The binder covers a largely hydrophobic surface of phosphopantetheine adenylyltransferase from Planctomycetota, where a helix lies beside a strand whose backbone is open to pairing. All structures and binding outcomes here come from computation, not experiment.

Target sequence: MPPSLPSAASPPPQNGADAGTTAVYTGSFDPITLGHLDVIERASRIFGRIVVGVGINPDKHPMFTLEERVTLVKASVAHLANVRVTLYGGLSVAFVREQGARVLLRGVRSLTDIDAEFTMTLANRKLDPAVETVFLMSDSQYSHISSSLLKQITPLAGDEALRQFVPPPVVPALRAKLGVEPPAESGAG

Starting minibinder, 66 residues: MKFLKRIFEYTYSKEILRRAVKFAFYLMEDEESKEKYPGWAFLIIPTWDEEEDIPKFRYIQIRRID

This is the structural model for those sequences.
């Protein structure tokens, strides 16, 4: 393995990963998880400004409404001064341009969807070659977190355990959404 | 001819991306690397060959996060 450090052996950076650059990070965030937050936090230290786009996706049956998802994302990233949250619809590259940005950030937590990520990268370049796709590696310990997993574990786990999967604001939201009432289904009668 | 070349190059470029991602995760999880470079982020930045219109993932950028 070459022992080279980035500055000594690397070509000059060609994609704008610096303090003056705005990067756009998109997703459904249904809900935001520690995996998403890890990407956002790492990106906030690399780029000057991060725009988190919460997507309108009519092809899925989300656990949370769009308003709920936006609220949870905002609450989860409130500690990051250079992160802004907004809605988007349509193509991610169009959204990047609408934000006055040139960088579309993709978080990679595992090897799972490389084929899909490669395909999307080619498609996005065809749609708008001025938008640069940048992949950011996040901690793989979060690679397993999904909406279906959260639905399975929330009834069984205490709040401290749930905080290992989602940001703190999401814990009470999960309980409310899944109907975590006193033990019998009080609403079902 | 061009069609056949394009198919091969995309497949090859996809494998390079997979290898780059795998290597980045190895470095992030390797205890010696974590001790040597605490707080670093790993970025993979596509490079495009304008003449051939294909992606090349030749660069894993290691950045300090502080």
């Amino acid at each position: 393995m070459p022992p080279s450090l980035p500055s000594a052996a690397s070509p000059p950076p060609q994609n704008g990963a610096d303090a003056g650059t705005t990067a756009v990070y998109t997703g459904s965030f249904d809900p935001i998880t520690l995996g998403h937050l890890d990407v956002i936090e790492r990106a906030s230290r690399i780029f000057g400004r991060i725009v988190v786009g919460v997507g309108i996706n009519p092809d899925k049956h989300p656990m949370f409404t769009l308003e709920e998802r936006v609220t949870l994302v905002k609450a989860s990233v409130a500690h990051l001064a250079n992160v802004r949250v907004t809605l988007y619809g349509g193509l991610s590259v169009a959204f990047v341009r609408e934000q006055g940005a040139r960088v579309l950030l993709r978080g990679v937590r595992s090897l799972t969807d490389i084929d899909a990520e490669f395909t999307m990268t080619l498609a996005n370049r065809k749609l708008d070659p001025a938008v640069e796709t940048v992949f950011l590696m996040s901690d793989s310990q979060y690679s397993h977190i999904s909406s279906s997993l959260l639905k399975q574990i929330t009834p069984l786990a205490g709040d401290e355990a749930l905080r290992q999967f989602v940001p703190p604001p999401v814990v009470p939201a999960l309980r409310a959404k899944l109907g975590v009432e006193p033990p019998a289904e009080s609403g079902a009668g | 001819m061009k069609f056949l070349k394009r198919i091969f190059e995309y497949t090859y470029s996809k494998e390079i991306l997979r290898r780059a991602v795998k290597f980045a995760f190895y470095l992030m999880e390797d205890e010696e690397s974590k001790e040597k470079y605490p707080g670093w982020a790993f970025l993979i930045i596509p490079t495009w060959d304008e003449e051939e219109d294909i992606p090349k993932f030749r660069y894993i950028q290691i950045r300090r996060i502080d």

Residues belong to the binder unless marked as the target's. At the start, Phe42 and Ile44 in the second strand form backbone hydrogen bonds with target Met137 and Phe135. From the helix, Leu17, Val21 and Phe25 cover a patch that includes target Val108, Ile114 and Phe118. Each candidate is built on the working design, the best so far, and compared with it.

Owing to p.Leu43Met + p.Ile44Trp, the complex is predicted to weaken. Leu43 originally rests on target Ile46, Val134 and Leu136, and Ile44 on target Phe135 and Met137. The candidate has no reliable pose, so crowding of the paired strands by tryptophan is only a possible cause.

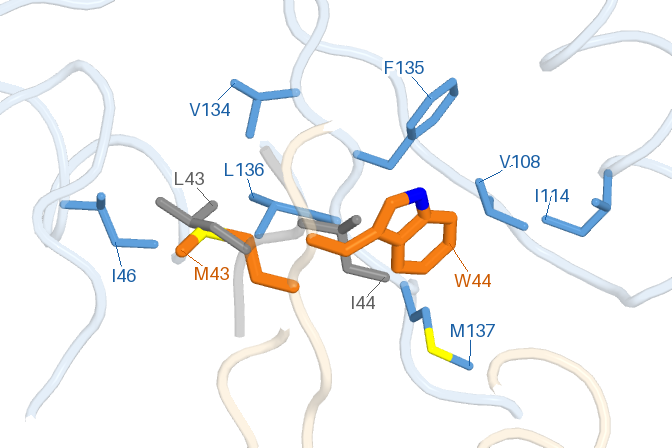
Substitutions p.Leu43Met + p.Ile44Trp near target Val134, Phe135, Leu136 and Met137, with old side chains gray, new ones orange and target residues blue. The close-ups each come from a single predicted structure, whose polar contacts are dashed; the text follows the consensus of the predictions, so the two can differ.

Carrying p.Phe57Ala + p.Ile65Glu, the binder forms a weaker predicted interaction than the working design. Phe57 had touched target Phe118, and Ile65 target Arg42 and Arg45. The new pose is uncertain, but both substitutions remove nonpolar surface, which a charge near the arginines may not repay.

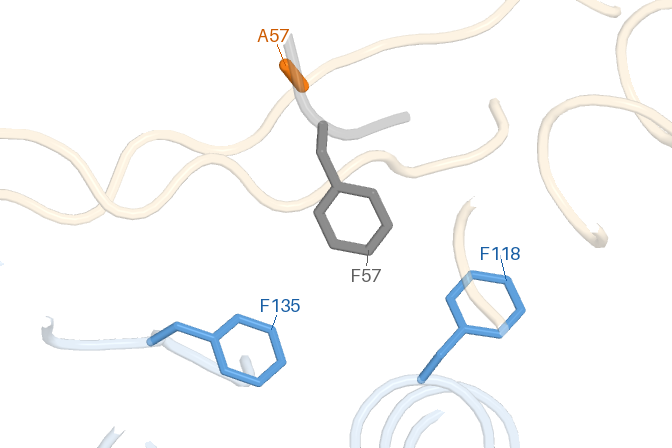
Substitution p.Phe57Ala, laid onto the earlier pose, with target Phe118 and Phe135.

For p.Phe25Glu + p.Ile44Val, predicted affinity is lower. Phe25 had spread across target Val108, Arg109, Ser110, Met137 and Ser140, while valine shortens the side chain facing target Phe135 and Met137. Without a dependable model, neither change can be singled out.

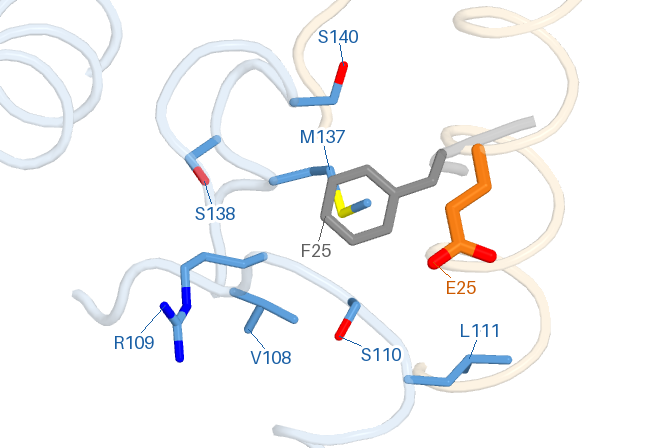
Substitution p.Phe25Glu beside target Val108, Arg109, Ser110 and Met137.

Modelling places p.Ala41Phe + p.Ile45Thr below the working design. Ala41 had grazed target Ile46, and Ile45 had lain against target Val134. Added bulk or lost hydrophobicity along the pairing strand could be responsible, though the candidate cannot be placed with confidence.

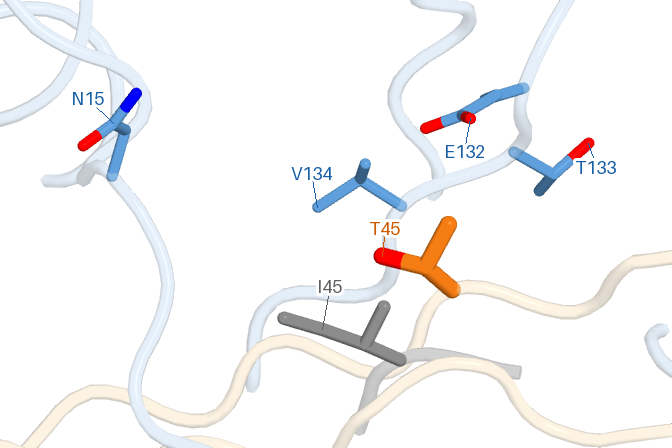
Substitution p.Ile45Thr with target Glu132, Thr133 and Val134.

With p.Phe25Asp + p.Asp53Trp on the binder, expected affinity matches that of the working design. The candidate gives up both the Phe25 ring and the salt bridge from Asp53 to target Arg125. No trustworthy pose emerges to explain this tolerance, and the pair is not kept.

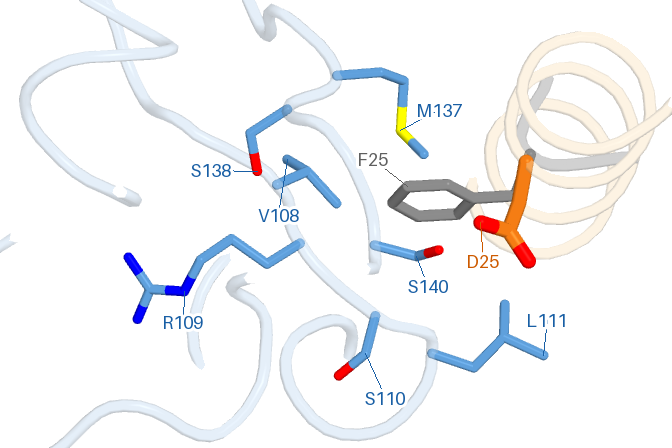
Substitution p.Phe25Asp near target Val108, Ser110, Met137 and Ser140.

With p.Ala41Trp + p.Trp48Glu installed, the design is expected to be an inferior binder. Trp48 had covered target Thr121, Leu122 and Arg125, and the new arrangement is unresolved. Both candidates with a large ring at position 41 fare worse, hinting at limited room, although each carries another substitution.

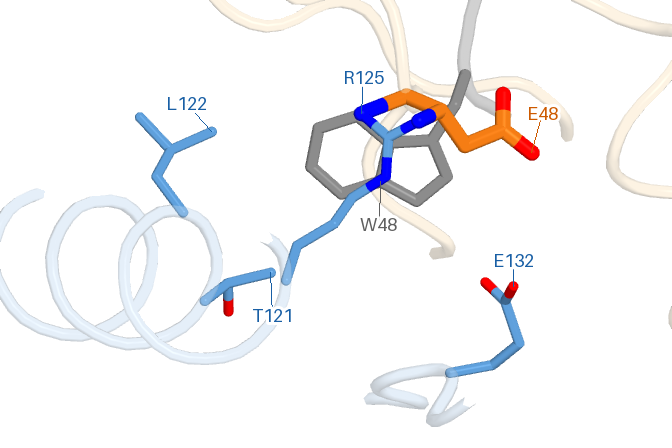
Substitution p.Trp48Glu facing target Thr121, Leu122 and Arg125.

Owing to p.Phe23Tyr + p.Trp48Tyr, the modelled complex strengthens greatly, and this becomes the working design. Phe23 had no consistent contact, whereas Tyr23 lies against Pro3, Ser4 and Leu5 in the target's N-terminal tail. A ring with a polar tip plausibly suits this mixed segment. Tyr48 only brushes target Arg125 and Lys126. The binder also shifts: Phe8 reaches target Ala8, and Glu9 and Tyr10 hydrogen-bond to the backbone of target Ala9 and Pro6, respectively. Some helix contacts go, including Ala24 with target Met137. Engaging the tail may outweigh those losses.

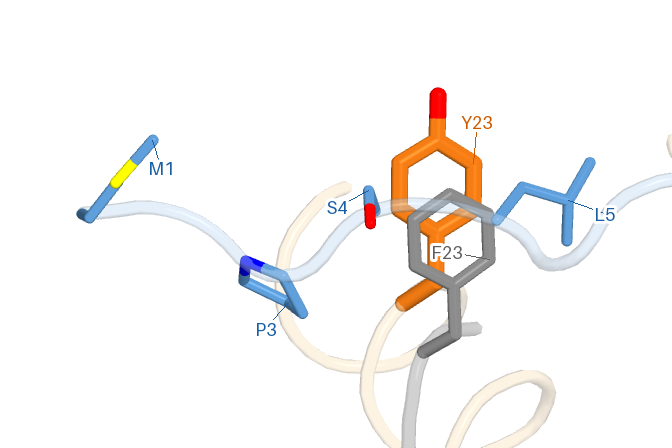
Substitution p.Phe23Tyr alongside target Pro3, Ser4 and Leu5.

Carrying p.Lys14Pro + p.Arg58Tyr, the binder is predicted to hold the target less tightly. Pro14 keeps the lysine's contact with target Asp115 and adds target Phe118, which Tyr58 skims where Arg58 had no stable partner. The pose moves, gaining helix contacts but losing the new tail contacts of Phe8, Glu9 and Tyr10, which may explain the decline.

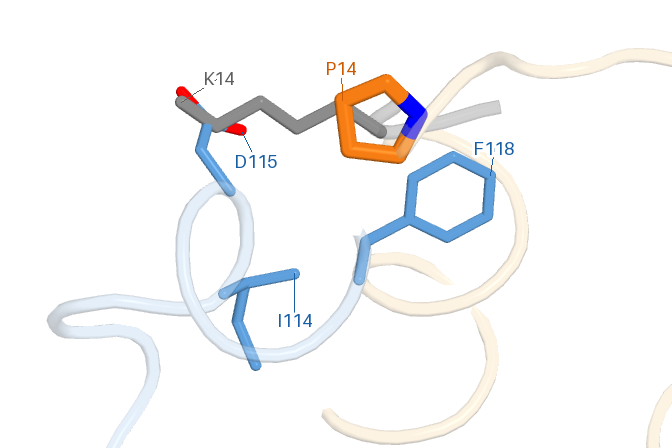
Substitution p.Lys14Pro near target Asp115 and Phe118, with the old binder laid onto the new pose.

For p.Ile7Tyr + p.Glu9Val, computed affinity is far lower. Ile7 had lightly touched target Pro12, and Glu9 had paired with target Ala9 through its backbone. Valine could in principle make the same bond, and with no reliable pose the size of the drop is unexplained.

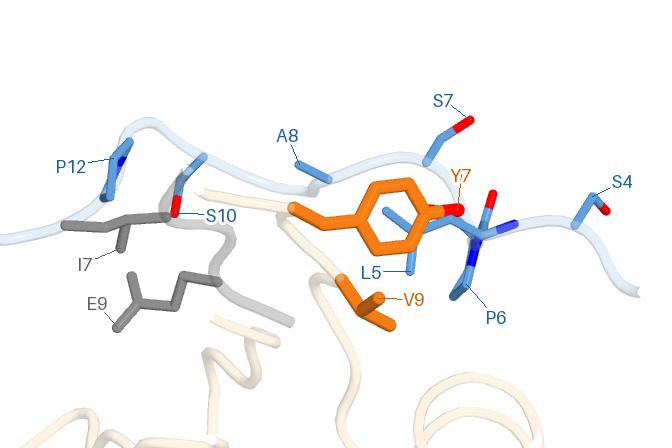
Substitutions p.Ile7Tyr + p.Glu9Val, laid onto the earlier pose, with target Ala8, Ser10 and Pro12.

Modelling puts p.Phe3Leu + p.Leu4Glu far above the working design, and both substitutions are carried forward. Phe3 had only grazed target Arg45, and Leu4 had no regular partner. Now Leu3 makes a backbone hydrogen bond with target Gly16 and touches target Asp18, while Glu4 meets target Asn15. Met1 also pairs with target Asp18 and rests on target Phe47, although Phe8 and Glu9 let go of target Ala8 and Ala9. The new side chains may help the first strand align with this polar stretch of the target.

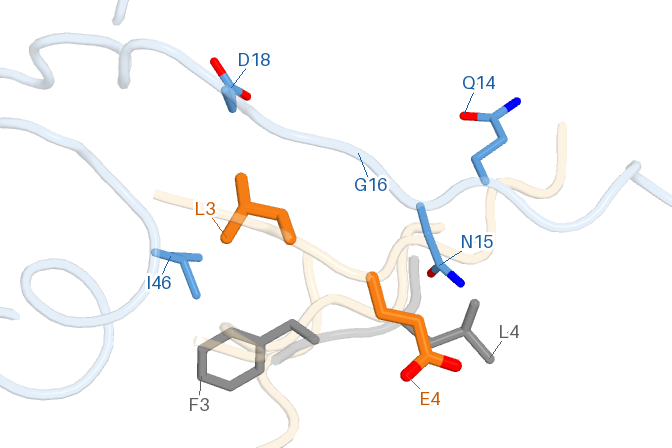
Substitutions p.Phe3Leu + p.Leu4Glu near target Asn15, Gly16 and Asp18, with the old binder laid onto the new pose.

With p.Tyr10Phe + p.Phe42Tyr on the binder, predicted affinity is about the same, so the working design stands. Phe10 loses the hydrogen bond to target Pro6 but still lies on that residue and target Ala8. Tyr42 preserves both pairing and packing with target Met137. Neither hydroxyl appears decisive.

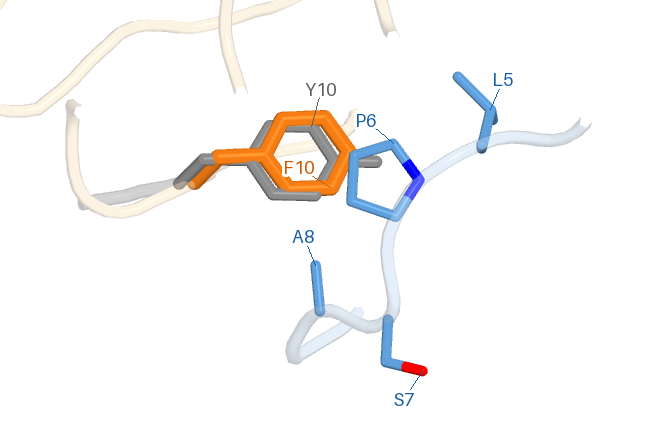
Substitution p.Tyr10Phe beside target Pro6 and Ala8.

With p.Phe8Met + p.Arg64Lys installed, the design is expected to bind less well. Position 8 trades target Leu5 and Pro11 for target Ala8, and position 64 loses its faint contact with target Arg45. Met1 also leaves target Asp18 and Phe47. Despite some new contacts, the first strand may be less well seated.

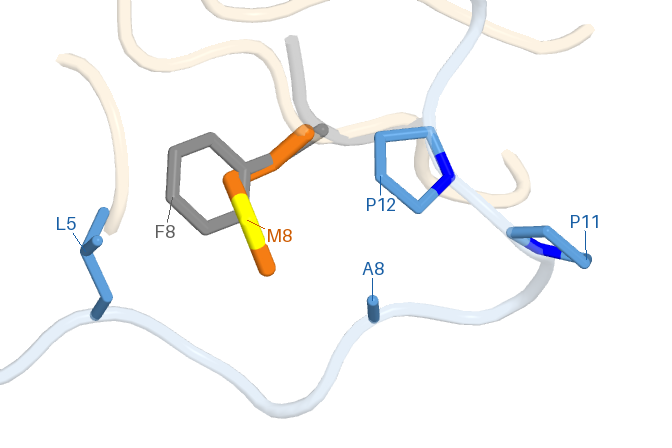
Substitution p.Phe8Met among target Leu5, Ala8 and Pro11.

After p.Lys14Pro + p.Tyr48Trp, the modelled complex stays about as strong as before, and neither is adopted. Pro14 gives up a marginal contact with target Asp115, while Trp48 keeps target Lys126 and adds target Leu122. Met1 loses its bond to target Asp18. Tolerance of tryptophan here suggests that Tyr23 mattered more than Tyr48 in their joint gain, though no candidate isolates it.

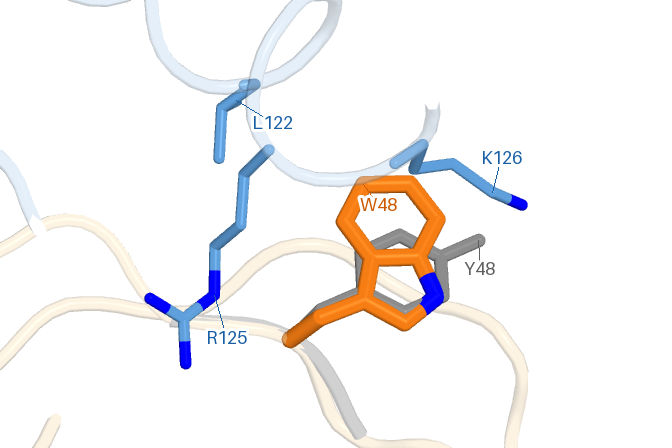
Substitution p.Tyr48Trp with target Leu122, Arg125 and Lys126.

Carrying p.Glu29Ala + p.Arg64Met, the binder forms a far weaker predicted interaction. Alanine cannot make the hydrogen bond from Glu29 to target Ser140, and Met1 separates from target Asp18 and Phe47. Met64 contacts target Arg45 more fully than Arg64 did, apparently without making up for those losses.

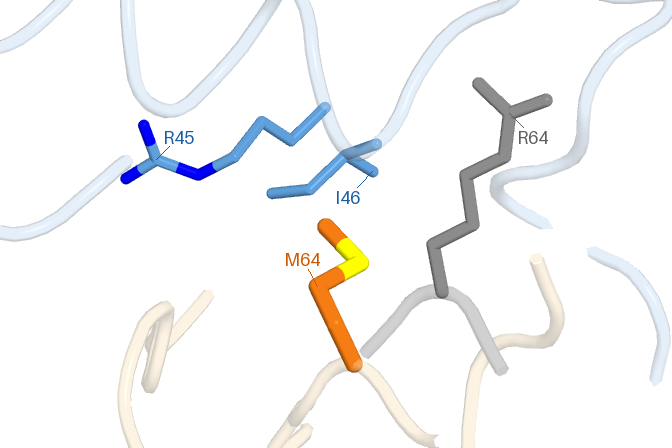
Substitution p.Arg64Met next to target Arg45 and Ile46.

For p.Lys2Phe + p.Phe42Tyr, computed affinity is similar, and the working design is unchanged. Phe2 touches target Gly16, where lysine also reached target Ala17. Tyr42 again keeps the contacts with target Met137, consistent with either ring serving there.

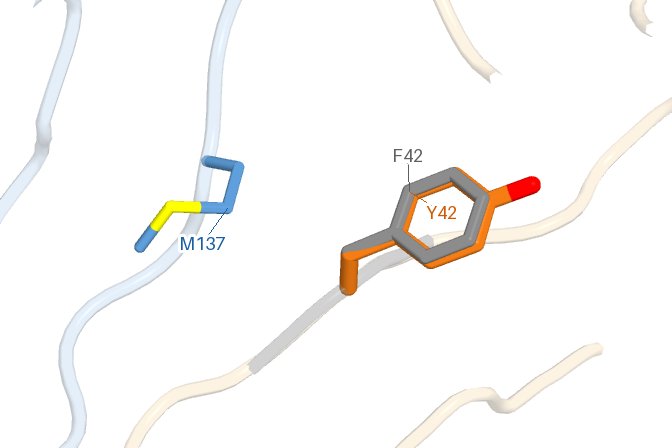
Substitution p.Phe42Tyr against target Met137.

Modelling ranks p.Lys5Glu + p.Leu43Ile below the working design. Ile43 touches target Ile46, Val134 and Leu136, as leucine does. Lys5 had paired with target Gln14, whereas Glu5 bonds to the backbone of target Gly16 and Ala17, and Met1 loses target Asp18. Disturbed pairing of the first strand is a plausible cause, but an effect of isoleucine's different branching cannot be excluded.

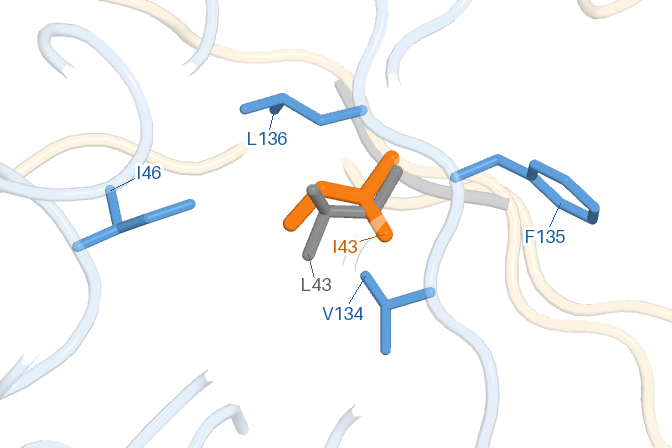
Substitution p.Leu43Ile with target Ile46, Val134 and Leu136.

The best design overall carries p.Phe3Leu + p.Leu4Glu + p.Phe23Tyr + p.Trp48Tyr. It has a confidently modelled interface and is predicted to bind far better than the start.

Final sequence: MKLEKRIFEYTYSKEILRRAVKYAFYLMEDEESKEKYPGWAFLIIPTYDEEEDIPKFRYIQIRRID

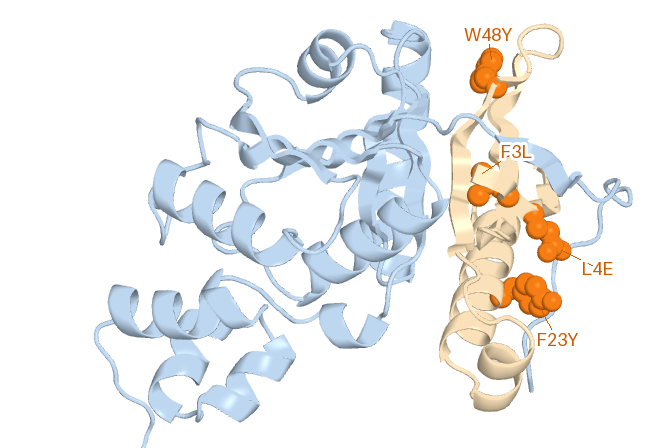
The whole final complex, with the target pale blue, the binder pale orange and side chains that differ from the start as orange spheres.

The predictions favor a binder that pairs its backbone with target Phe135 and Met137 and surrounds that pairing with nonpolar side chains. These come from strand positions 42 to 46, helix residues Leu17 and Val21, and Phe57 against target Phe118. Phe25 adds broad contact, though the evidence that it is required is mixed. The strongest modelled designs also engage the target's N-terminal region, with tyrosine at 23, aromatic rings at 8 and 10, and a first strand bearing Leu3 and Glu4 paired along target Gln14 to Asp18. Phenylalanine or tyrosine appears acceptable at 10 and 42, and tyrosine or tryptophan at 48.

Because substitutions come in pairs, the cautions are tentative. The predictions favor keeping a hydrogen-bonding side chain at 29 for target Ser140, and avoiding large rings at 41 and 44, loss of nonpolar surface at 45 and 57, and changes that unseat the first strand.